Side-chain replacements in an antibody against an Acetobacter LprI-domain protein

The target was a lysozyme inhibitor LprI N-terminal domain-containing protein from Acetobacter, possibly just one domain of it. The site was a mostly helical surface, bordered by a loop near the N-terminus, and the binder was an antibody Fv.

Target sequence: MSAILEDRPASFPGLATSHNHPAAISSRIGLLRAQNEILLQHAEALERYREACAASENPEGASAWHRLANLARNEAHWFSFRADVLEDSAKHILEPKKCA

Starting Fv: VH: EVQLVQSGAEVKKPGASVKVSCKASGYTSTGSSMHWVRQAPGQGLEWMGRITLNNGNTNYAQKFQGRVTMTRDTSISTAYMELSRLRSDDTAVYYCARGSLIYWGQGTLVTVSS VL: QSVLTQPPSVSEAPRQRVTISCSGSSSNIGDNPVHWYQQLPGKAPKLLIYYNDKRRAGVSDRFSGSKSGTSASLAISGLQSEDEADYYCAAYDYILNEDVFGGGTKLTVL

A model of the two together, with the target as the first chain:
């Protein structure tokens, strides 16, 4: 899936302006971070299968699980980065101004 | 405005440990990570690791595995990096950075000399 | 040694254009966005360009970034003396599971 991501979207979500409600932006950030956590847990599970294949002297199987773990980590990093950039671009909306 | 303020400079002897703190202020979600990056005098930037602030999960660069410990205390918005068994080539400025290396602290000079 | 390769230094005359290259591999620049940092002497690094070609707010449009294959480039046009700094490229490497930096490029404006 992610190995063909040369055509990943050029724009980051959350650069929209007047139509973004703070609660909606916060929910989008939360979903991106949840996706990151799920993918990292998945990568850890895939590494355990890789280790099992290596222990049973199955190098082809070990290599296959390693590639899948790498893809999962790459996707996890994409979601984390997208969440951080969205948070930075929207910080003025998410952080209430103090009264003068 | 997001600000990261680090603890002050330290001088250590070889074999000691150092713990550098990094306090965040302004809007920052606990779902992002705090990274630690060091820079030896006259050298480039070297990524040491990160800690995910809401759950404490860590990822250390292989070079520092076994010597570095990253922690956080969310109640005071502070992250910590501890480097043990110091040697003279650990002399560097240590930076904290948050949000995929978007916001940077001012740096903390750690000098290791006998 | 840095994982990403940058020239140690570049120089050019005022008002001219300079490019700084960054060479990596398929596990970092090939599949992941590249970011560029400026570090003035004695200061912390400052993010200039993120996600290959996007300028952070407040960064002059004289700075631009691009990526092709496993290489990236930072271009600075209209060079000014205040552009003298060290410049670093960075990317995530999914095999190492680490953020990696270039060795840095010192820009001198002659």
């Amino acid at each position: 899936m992610s190995a063909i991501l040369e055509d990943r979207p050029a724009s980051f979500p959350g650069l929209a302006t007047s139509h973004n409600h703070p609660a909606a932006i916060s929910s989008r950030i939360g979903l991106l971070r949840a996706q990151n956590e799920i993918l990292l847990q998945h990568a850890e599970a895939l590494e355990r299968y890789r280790e099992a294949c290596a222990a049973s002297e199955n190098p082809e199987g070990a290599s296959a699980w390693h590639r899948l773990a790498n893809l999962a980590r790459n996707e996890a990093h994409w979601f984390s980065f997208r969440a951080d950039v969205l948070e930075d671009s929207a910080k003025h909306i998410l952080e209430p101004k103090k009264c003068a | 405005e997001v600000q990261l303020v680090q603890s002050g400079a330290e001088v250590k002897k070889p074999g000691a440990s150092v713990k550098v703190s990094c306090k965040a202020s302004g809007y920052t979600s606990t779902g992002s990570s705090m990274h630690w990056v060091r820079q030896a005098p006259g050298q480039g930037l070297e990524w040491m690791g990160r800690i995910t602030l809401n759950n404490g999960n860590t990822n250390y660069a292989q070079k520092f595995q076994g010597r570095v410990t990253m922690t956080r205390d969310t109640s005071i918005s502070t992250a910590y990096m501890e480097l043990s068994r110091l040697r003279s080539d650990d002399t560097a400025v240590y930076y904290c950075a948050r949000g995929s290396l978007i916001y940077w602290g001012q740096g903390t000079l750690v000098t290791v000399s006998s | 040694q840095s994982v990403l390769t940058q020239p140690p230094s570049v120089s050019e005359a005022p008002r001219q254009r300079v490019t700084i290259s960054c060479s990596g591999s398929s596990s970092n620049i090939g599949d992941n966005p590249v970011h560029w940092y400026q570090q003035l002497p004695g200061k912390a690094p400052k993010l200039l360009i993120y996600y290959n070609d996007k300028r952070r707010a407040g960064v002059s449009d004289r700075f631009s970034g691009s990526k092709s294959g496993t290489s990236a480039s930072l271009a600075i046009s209209g060079l000014q003396s205040e552009d003298e700094a060290d410049y670093y490229c960075a990317a995530y490497d999914y095999i190492l599971n680490e953020d990696v930096f270039g060795g840095g490029t010192k820009l001198t404006v002659l």

All structures and changes in binding described here were computed, and none was measured. H: and L: mark the antibody's heavy and light chains, numbered sequentially along each, and residues without a prefix belong to the target. Each variant was compared with its parent, the best design up to that point.

The first replacement was L:D31Q in CDR-L1, where the aspartate only grazed Arg8, Asn74 and Trp78. It seemed favorable to predicted binding, and the variant became the parent. The glutamine packed on Leu5, and L:Tyr51 gained a hydrogen bond to the Pro9 backbone, while L:Asn97 lost Arg73. Removing a negative charge near Glu6 and Asp7 may have helped.

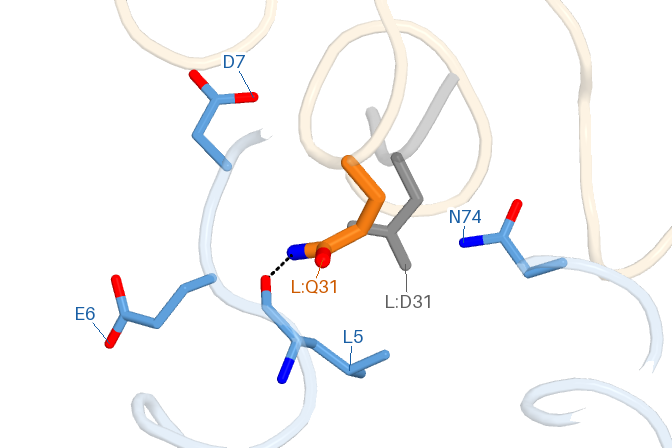
L:D31Q beside Leu5, Glu6, Asp7 and Asn74, with the old side chain gray, the new one orange and target residues blue. Each close-up shows one of several predicted models, with close polar atoms joined by dashes; only those that persist from model to model count as bonds in the text.

H:S100T changed a CDR-H3 serine that packed on Phe81 and Asp84 and hydrogen-bonded to Asp84 through both backbone and side chain. The modelled hold on the target loosened. Threonine kept the hydrogen bonds but no longer packed on Asp84, so its branched side chain may have fitted poorly.

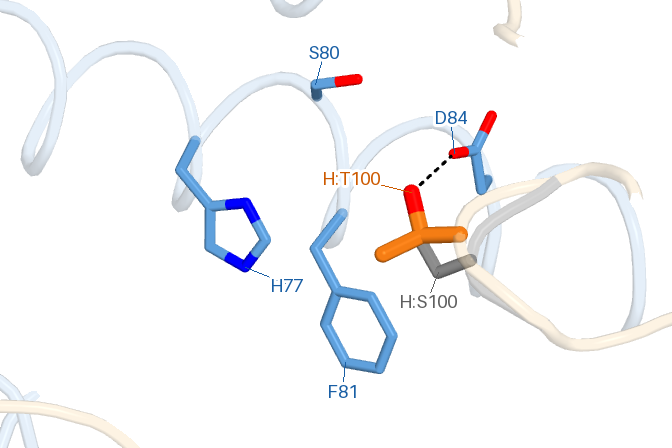
H:S100T with His77, Ser80, Phe81 and Asp84.

L:R56E reversed the charge of a CDR-L2 arginine that formed a salt bridge with Asp88 while lying near Lys91. The binding prediction weakened. The salt bridge was gone and glutamate faced Asp88 with a like charge, the likely cause. L:Tyr51 also lost its bond to Pro9.

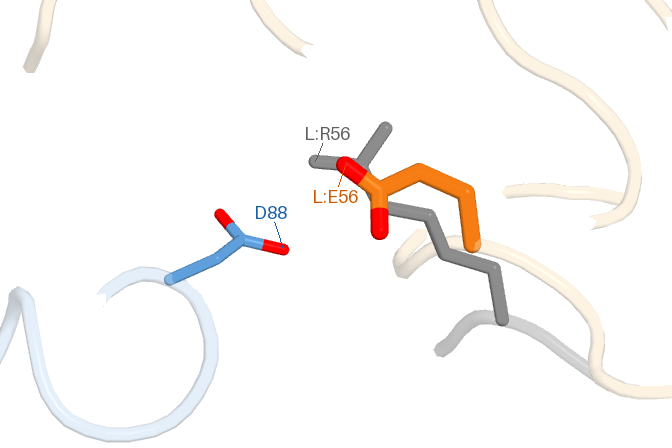
L:R56E with Asp88.

L:P33G and L:Y94W came together. The CDR-L1 proline had no steady contact in the parent, and the CDR-L3 tyrosine packed on Asn70 and Asn74. Predicted binding went up, and this variant became the parent. Glycine made no steady contact either, but tryptophan added Leu5 and Leu71, and L:Asn32 gained a hydrogen bond to Arg8. Broader hydrophobic packing or a more flexible CDR-L1 could have contributed, but neither replacement was tested alone.

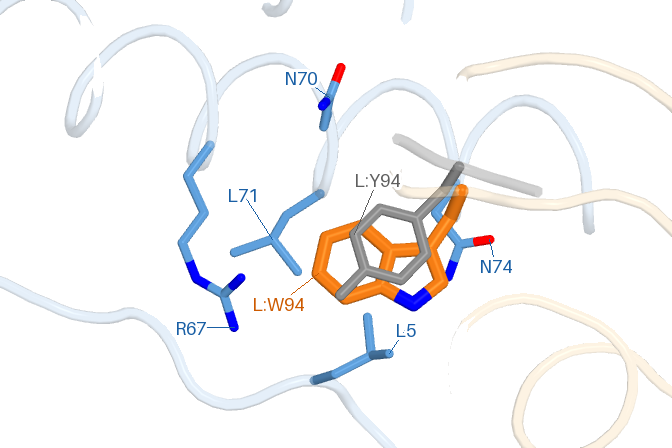
L:Y94W with Leu5, Arg67, Asn70, Leu71 and Asn74.

L:Y50F and L:Y51F removed two neighboring hydroxyls. Framework L:Tyr50 packed on Phe12, Phe81 and Val85, while L:Tyr51 in CDR-L2 packed on Phe12, Trp78 and Phe81 and bonded to the Pro9 backbone. The pair seemed inconsequential for predicted binding, and the parent stayed. Both rings kept their packing partners, with L:Phe50 adding Leu15 and L:Phe51 adding Arg8, which perhaps offset the lost hydrogen bond.

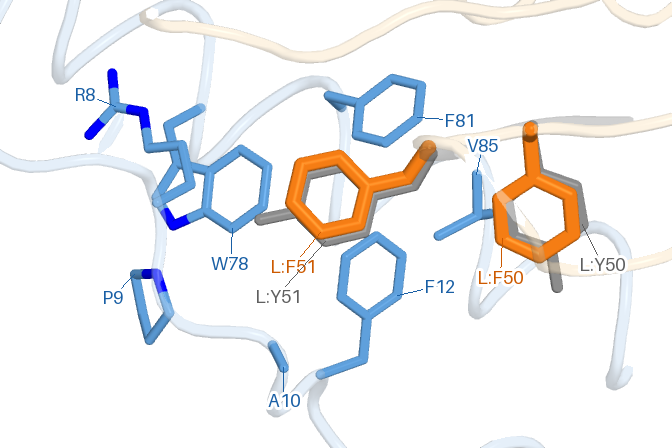
L:Y50F and L:Y51F with Arg8, Pro9, Phe12, Trp78, Phe81 and Val85.

H:G31D added a side chain in CDR-H1, where the glycine backbone hydrogen-bonded to Arg33. The computed hold was essentially unchanged. Aspartate packed on Arg33 without forming a salt bridge, apparently trading one contact for another.

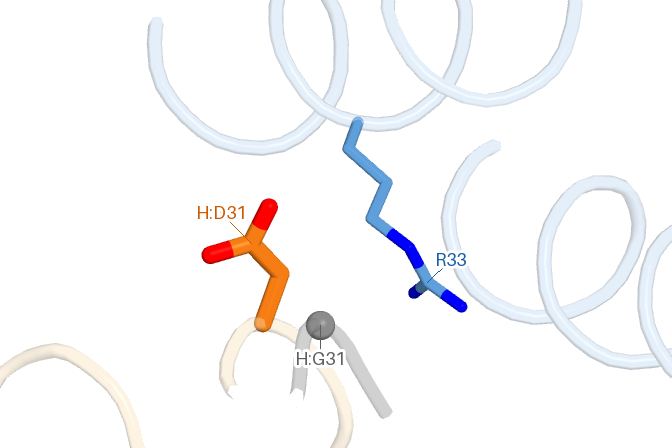
H:G31D with Arg33.

H:G31M changed the same glycine, alongside L:Y51L at the tyrosine touching Pro9, Phe12, Trp78 and Phe81. Predicted binding was weaker than the parent's. Methionine packed on Arg33 in place of the backbone bond. Leucine kept Trp78 and Phe81 but lost Pro9 and Phe12, while L:Asn32 lost Arg8 and L:Lys54 lost Phe12. A poorer grip on the N-terminal loop was a plausible cause, though the methionine could not be ruled out.

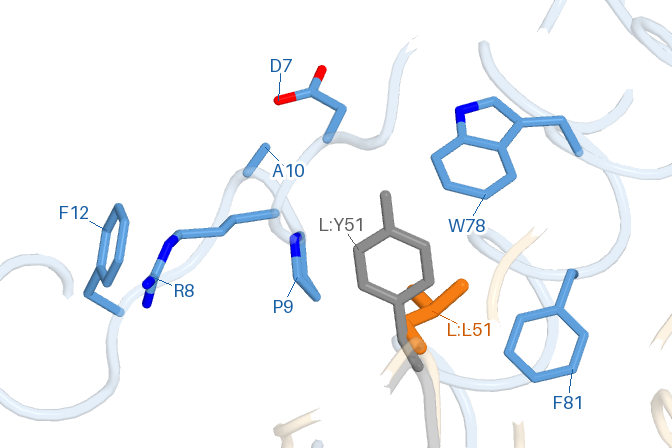
L:Y51L with Arg8, Pro9, Phe12, Trp78 and Phe81.

L:K54I replaced a CDR-L2 lysine resting on Phe12, and L:W94Y reverted the tryptophan covering Leu5, Asn70, Leu71 and Asn74. Predicted binding stayed flat. Isoleucine touched Phe12 and Leu15, and tyrosine now reached all four of the tryptophan's partners. This suggested that tryptophan was not essential, unless the isoleucine had masked a loss.

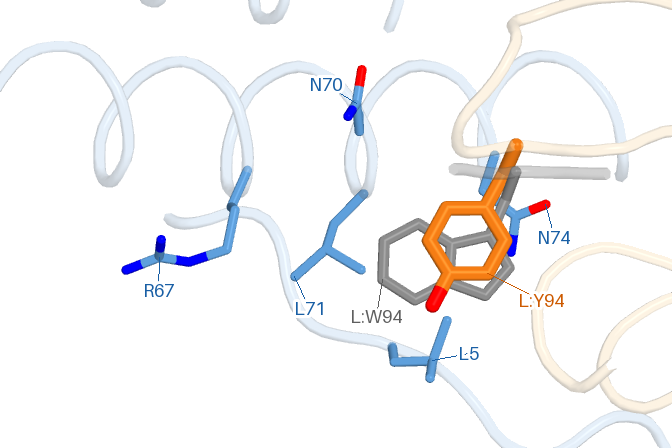
L:W94Y with Leu5, Arg67, Asn70, Leu71 and Asn74.

H:G99H enlarged a CDR-H3 glycine that just brushed Asp84. It appeared to make little difference to computed binding. Histidine packed on Asp84 and Glu87 and hydrogen-bonded to Glu87, but H:Gly31 lost Arg33 and H:Ile102 lost Asp84. The gains and losses may have cancelled.

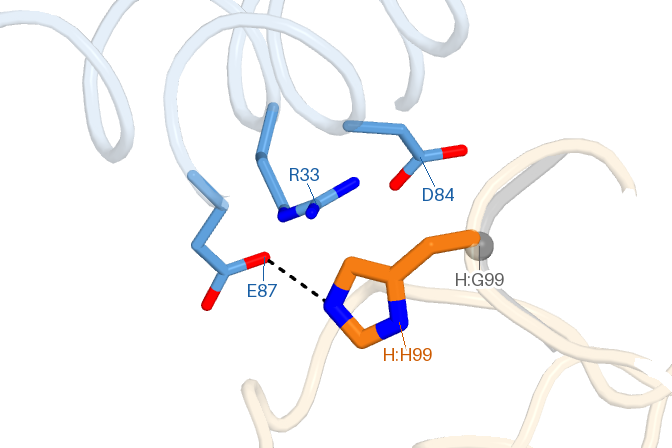
H:G99H with Arg33, Asp84 and Glu87.

H:S29R replaced a CDR-H1 serine hydrogen-bonded to Glu87, together with L:R56K at the arginine paired with Asp88. The modelled hold stayed about the same. H:Arg29 formed a salt bridge with Glu87, and the lysine kept the one with Asp88, although some contacts elsewhere dropped away. Given the glutamate result, positive charge at L:56 probably mattered more than which residue supplied it.

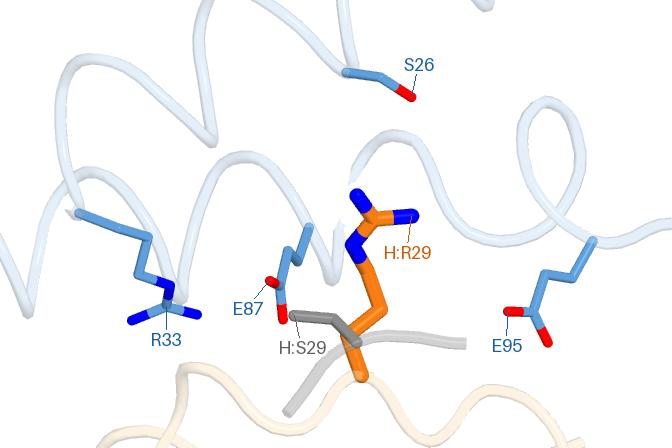
H:S29R with Ser26, Arg33, Glu87 and Glu95.

H:G99R and H:I102L both altered CDR-H3, where the glycine barely reached Asp84 and the isoleucine packed on Asp84, Val85 and Asp88. The binding prediction matched the parent's. Arginine formed a salt bridge with Glu87, while leucine retained only Asp88. As with histidine, new contacts at H:99 brought no net gain, perhaps because packing at H:102 shrank.

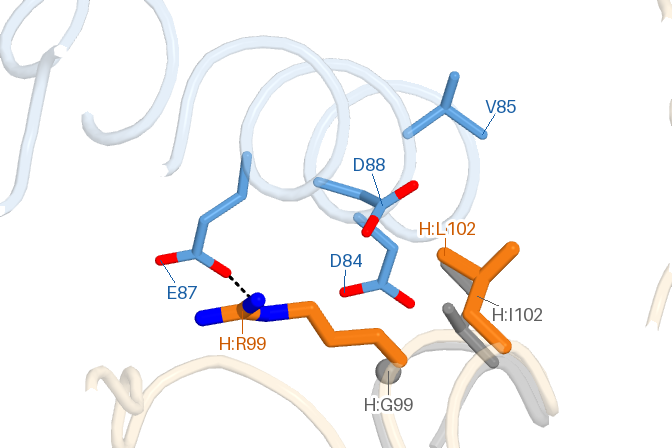
H:G99R and H:I102L with Asp84, Val85, Glu87 and Asp88.

L:Y51F was then tried alone, at the tyrosine that bonded to Pro9 and packed on Phe12, Trp78 and Phe81. Predicted binding went down. Phenylalanine kept Trp78 and Phe81 and added Arg82, but lost Pro9 and Phe12. As in the leucine variant, L:Asn32 lost Arg8 and L:Lys54 lost Phe12. The hydroxyl probably helped to secure the loop, though it had been dispensable alongside L:Y50F, when the Phe12 contacts survived.

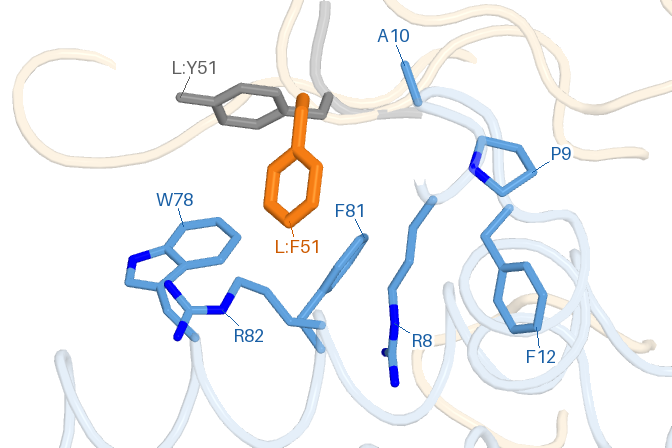
L:Y51F with Arg8, Pro9, Phe12, Trp78, Phe81 and Arg82.

L:Q31F replaced the glutamine, which in this parent packed on Leu5 and hydrogen-bonded to the Glu6 backbone. The replacement looked neutral for predicted binding. Phenylalanine packed on Leu71 and Asn74 instead, and L:Asn32 picked up Trp78. With two such different uncharged residues doing equally well, the earlier gain may have come mainly from losing the aspartate.

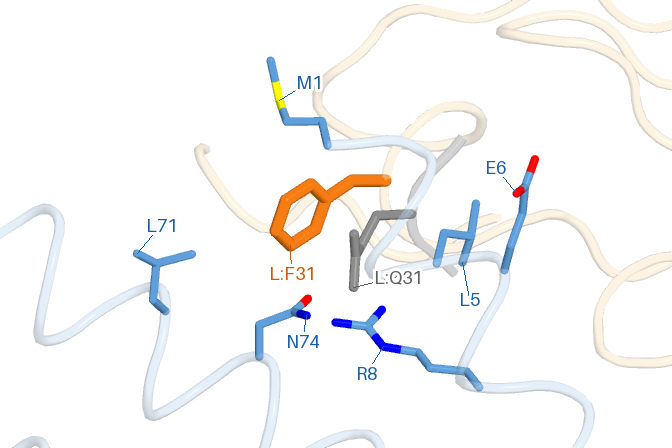
L:Q31F with Leu5, Glu6, Arg8, Leu71 and Asn74.

H:G26A changed a CDR-H1 glycine that skimmed Glu95, and L:H35R a CDR-L1 histidine packed on Phe81. The computed hold neither tightened nor loosened appreciably. Alanine made no steady contact and arginine still packed on Phe81, while L:Tyr50 traded Phe81 for Asp88. The Phe81 contact apparently did not require a ring at L:35.

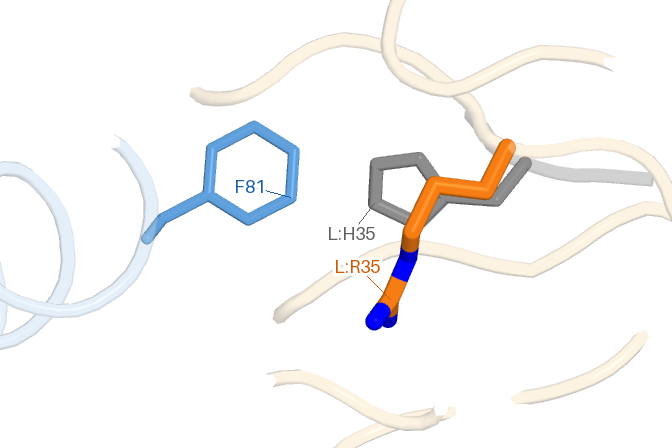
L:H35R with Phe81.

H:G26A, again at the glycine near Glu95, was paired with L:Y50H at the tyrosine on Phe12, Phe81 and Val85. Predicted binding was comparable to the parent's. Alanine again had no steady partner, and histidine kept only Val85. The contacts did not explain why losing that much packing cost so little.

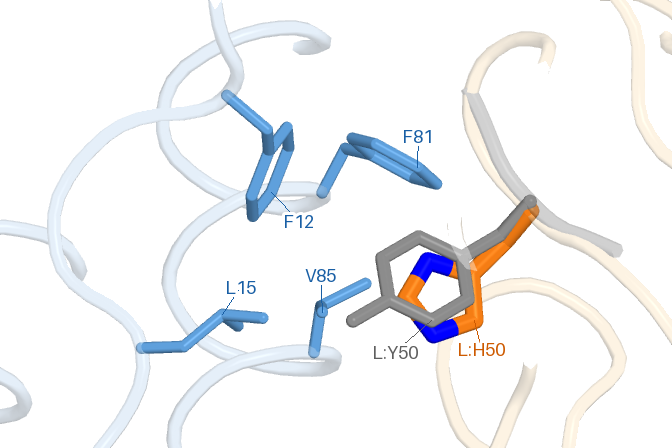
L:Y50H with Phe12, Leu15, Phe81 and Val85.

H:S100D returned to the serine that packed on Phe81 and was doubly hydrogen-bonded to Asp84. Computed binding stayed level. Aspartate kept Phe81 and the backbone bond, and a new hydrogen bond to His77 may have offset its like charge beside Asp84. It too lost the packing on Asp84, so that loss alone could not explain the threonine result.

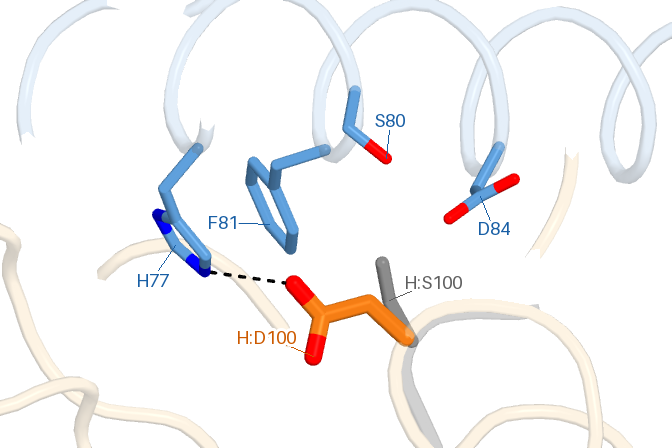
H:S100D with His77, Ser80, Phe81 and Asp84.

The best design overall carried L:D31Q, L:P33G and L:Y94W, with the heavy chain unchanged. It was predicted to bind far better than the starting Fv, and its interface was modelled with confidence.

Final Fv: VH: EVQLVQSGAEVKKPGASVKVSCKASGYTSTGSSMHWVRQAPGQGLEWMGRITLNNGNTNYAQKFQGRVTMTRDTSISTAYMELSRLRSDDTAVYYCARGSLIYWGQGTLVTVSS VL: QSVLTQPPSVSEAPRQRVTISCSGSSSNIGQNGVHWYQQLPGKAPKLLIYYNDKRRAGVSDRFSGSKSGTSASLAISGLQSEDEADYYCAAYDWILNEDVFGGGTKLTVL

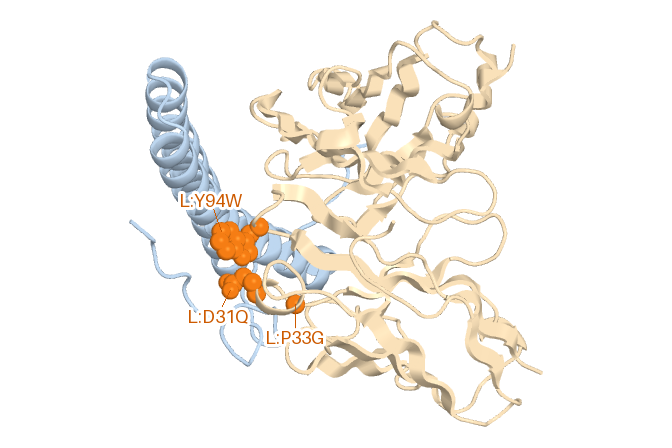
The whole final complex, with the target pale blue, the binder pale orange and the side chains that differ from the start as orange spheres.

For this target, the predictions favored a light chain that held the N-terminal loop and the helical face together. That meant tyrosine at L:51, packed on Phe12, Trp78 and Phe81 and bonded to Pro9, and an uncharged residue at L:31. A large aromatic at L:94 over Leu5 and Leu71, accompanied by glycine at L:33, also suited the site. The acidic stretch was best served by a positive side chain at L:56 opposite Asp88 and a small, unbranched polar residue at H:100 with its backbone bonded to Asp84. H:Ile102 and H:Tyr103 supplied further contacts with Asp88.

The predictions argued against glutamate at L:56, aspartate at L:31, threonine at H:100 and changes at L:51 that released Phe12. L:50 appeared tolerant, and variants that added salt bridges to Glu87 brought no predicted gain.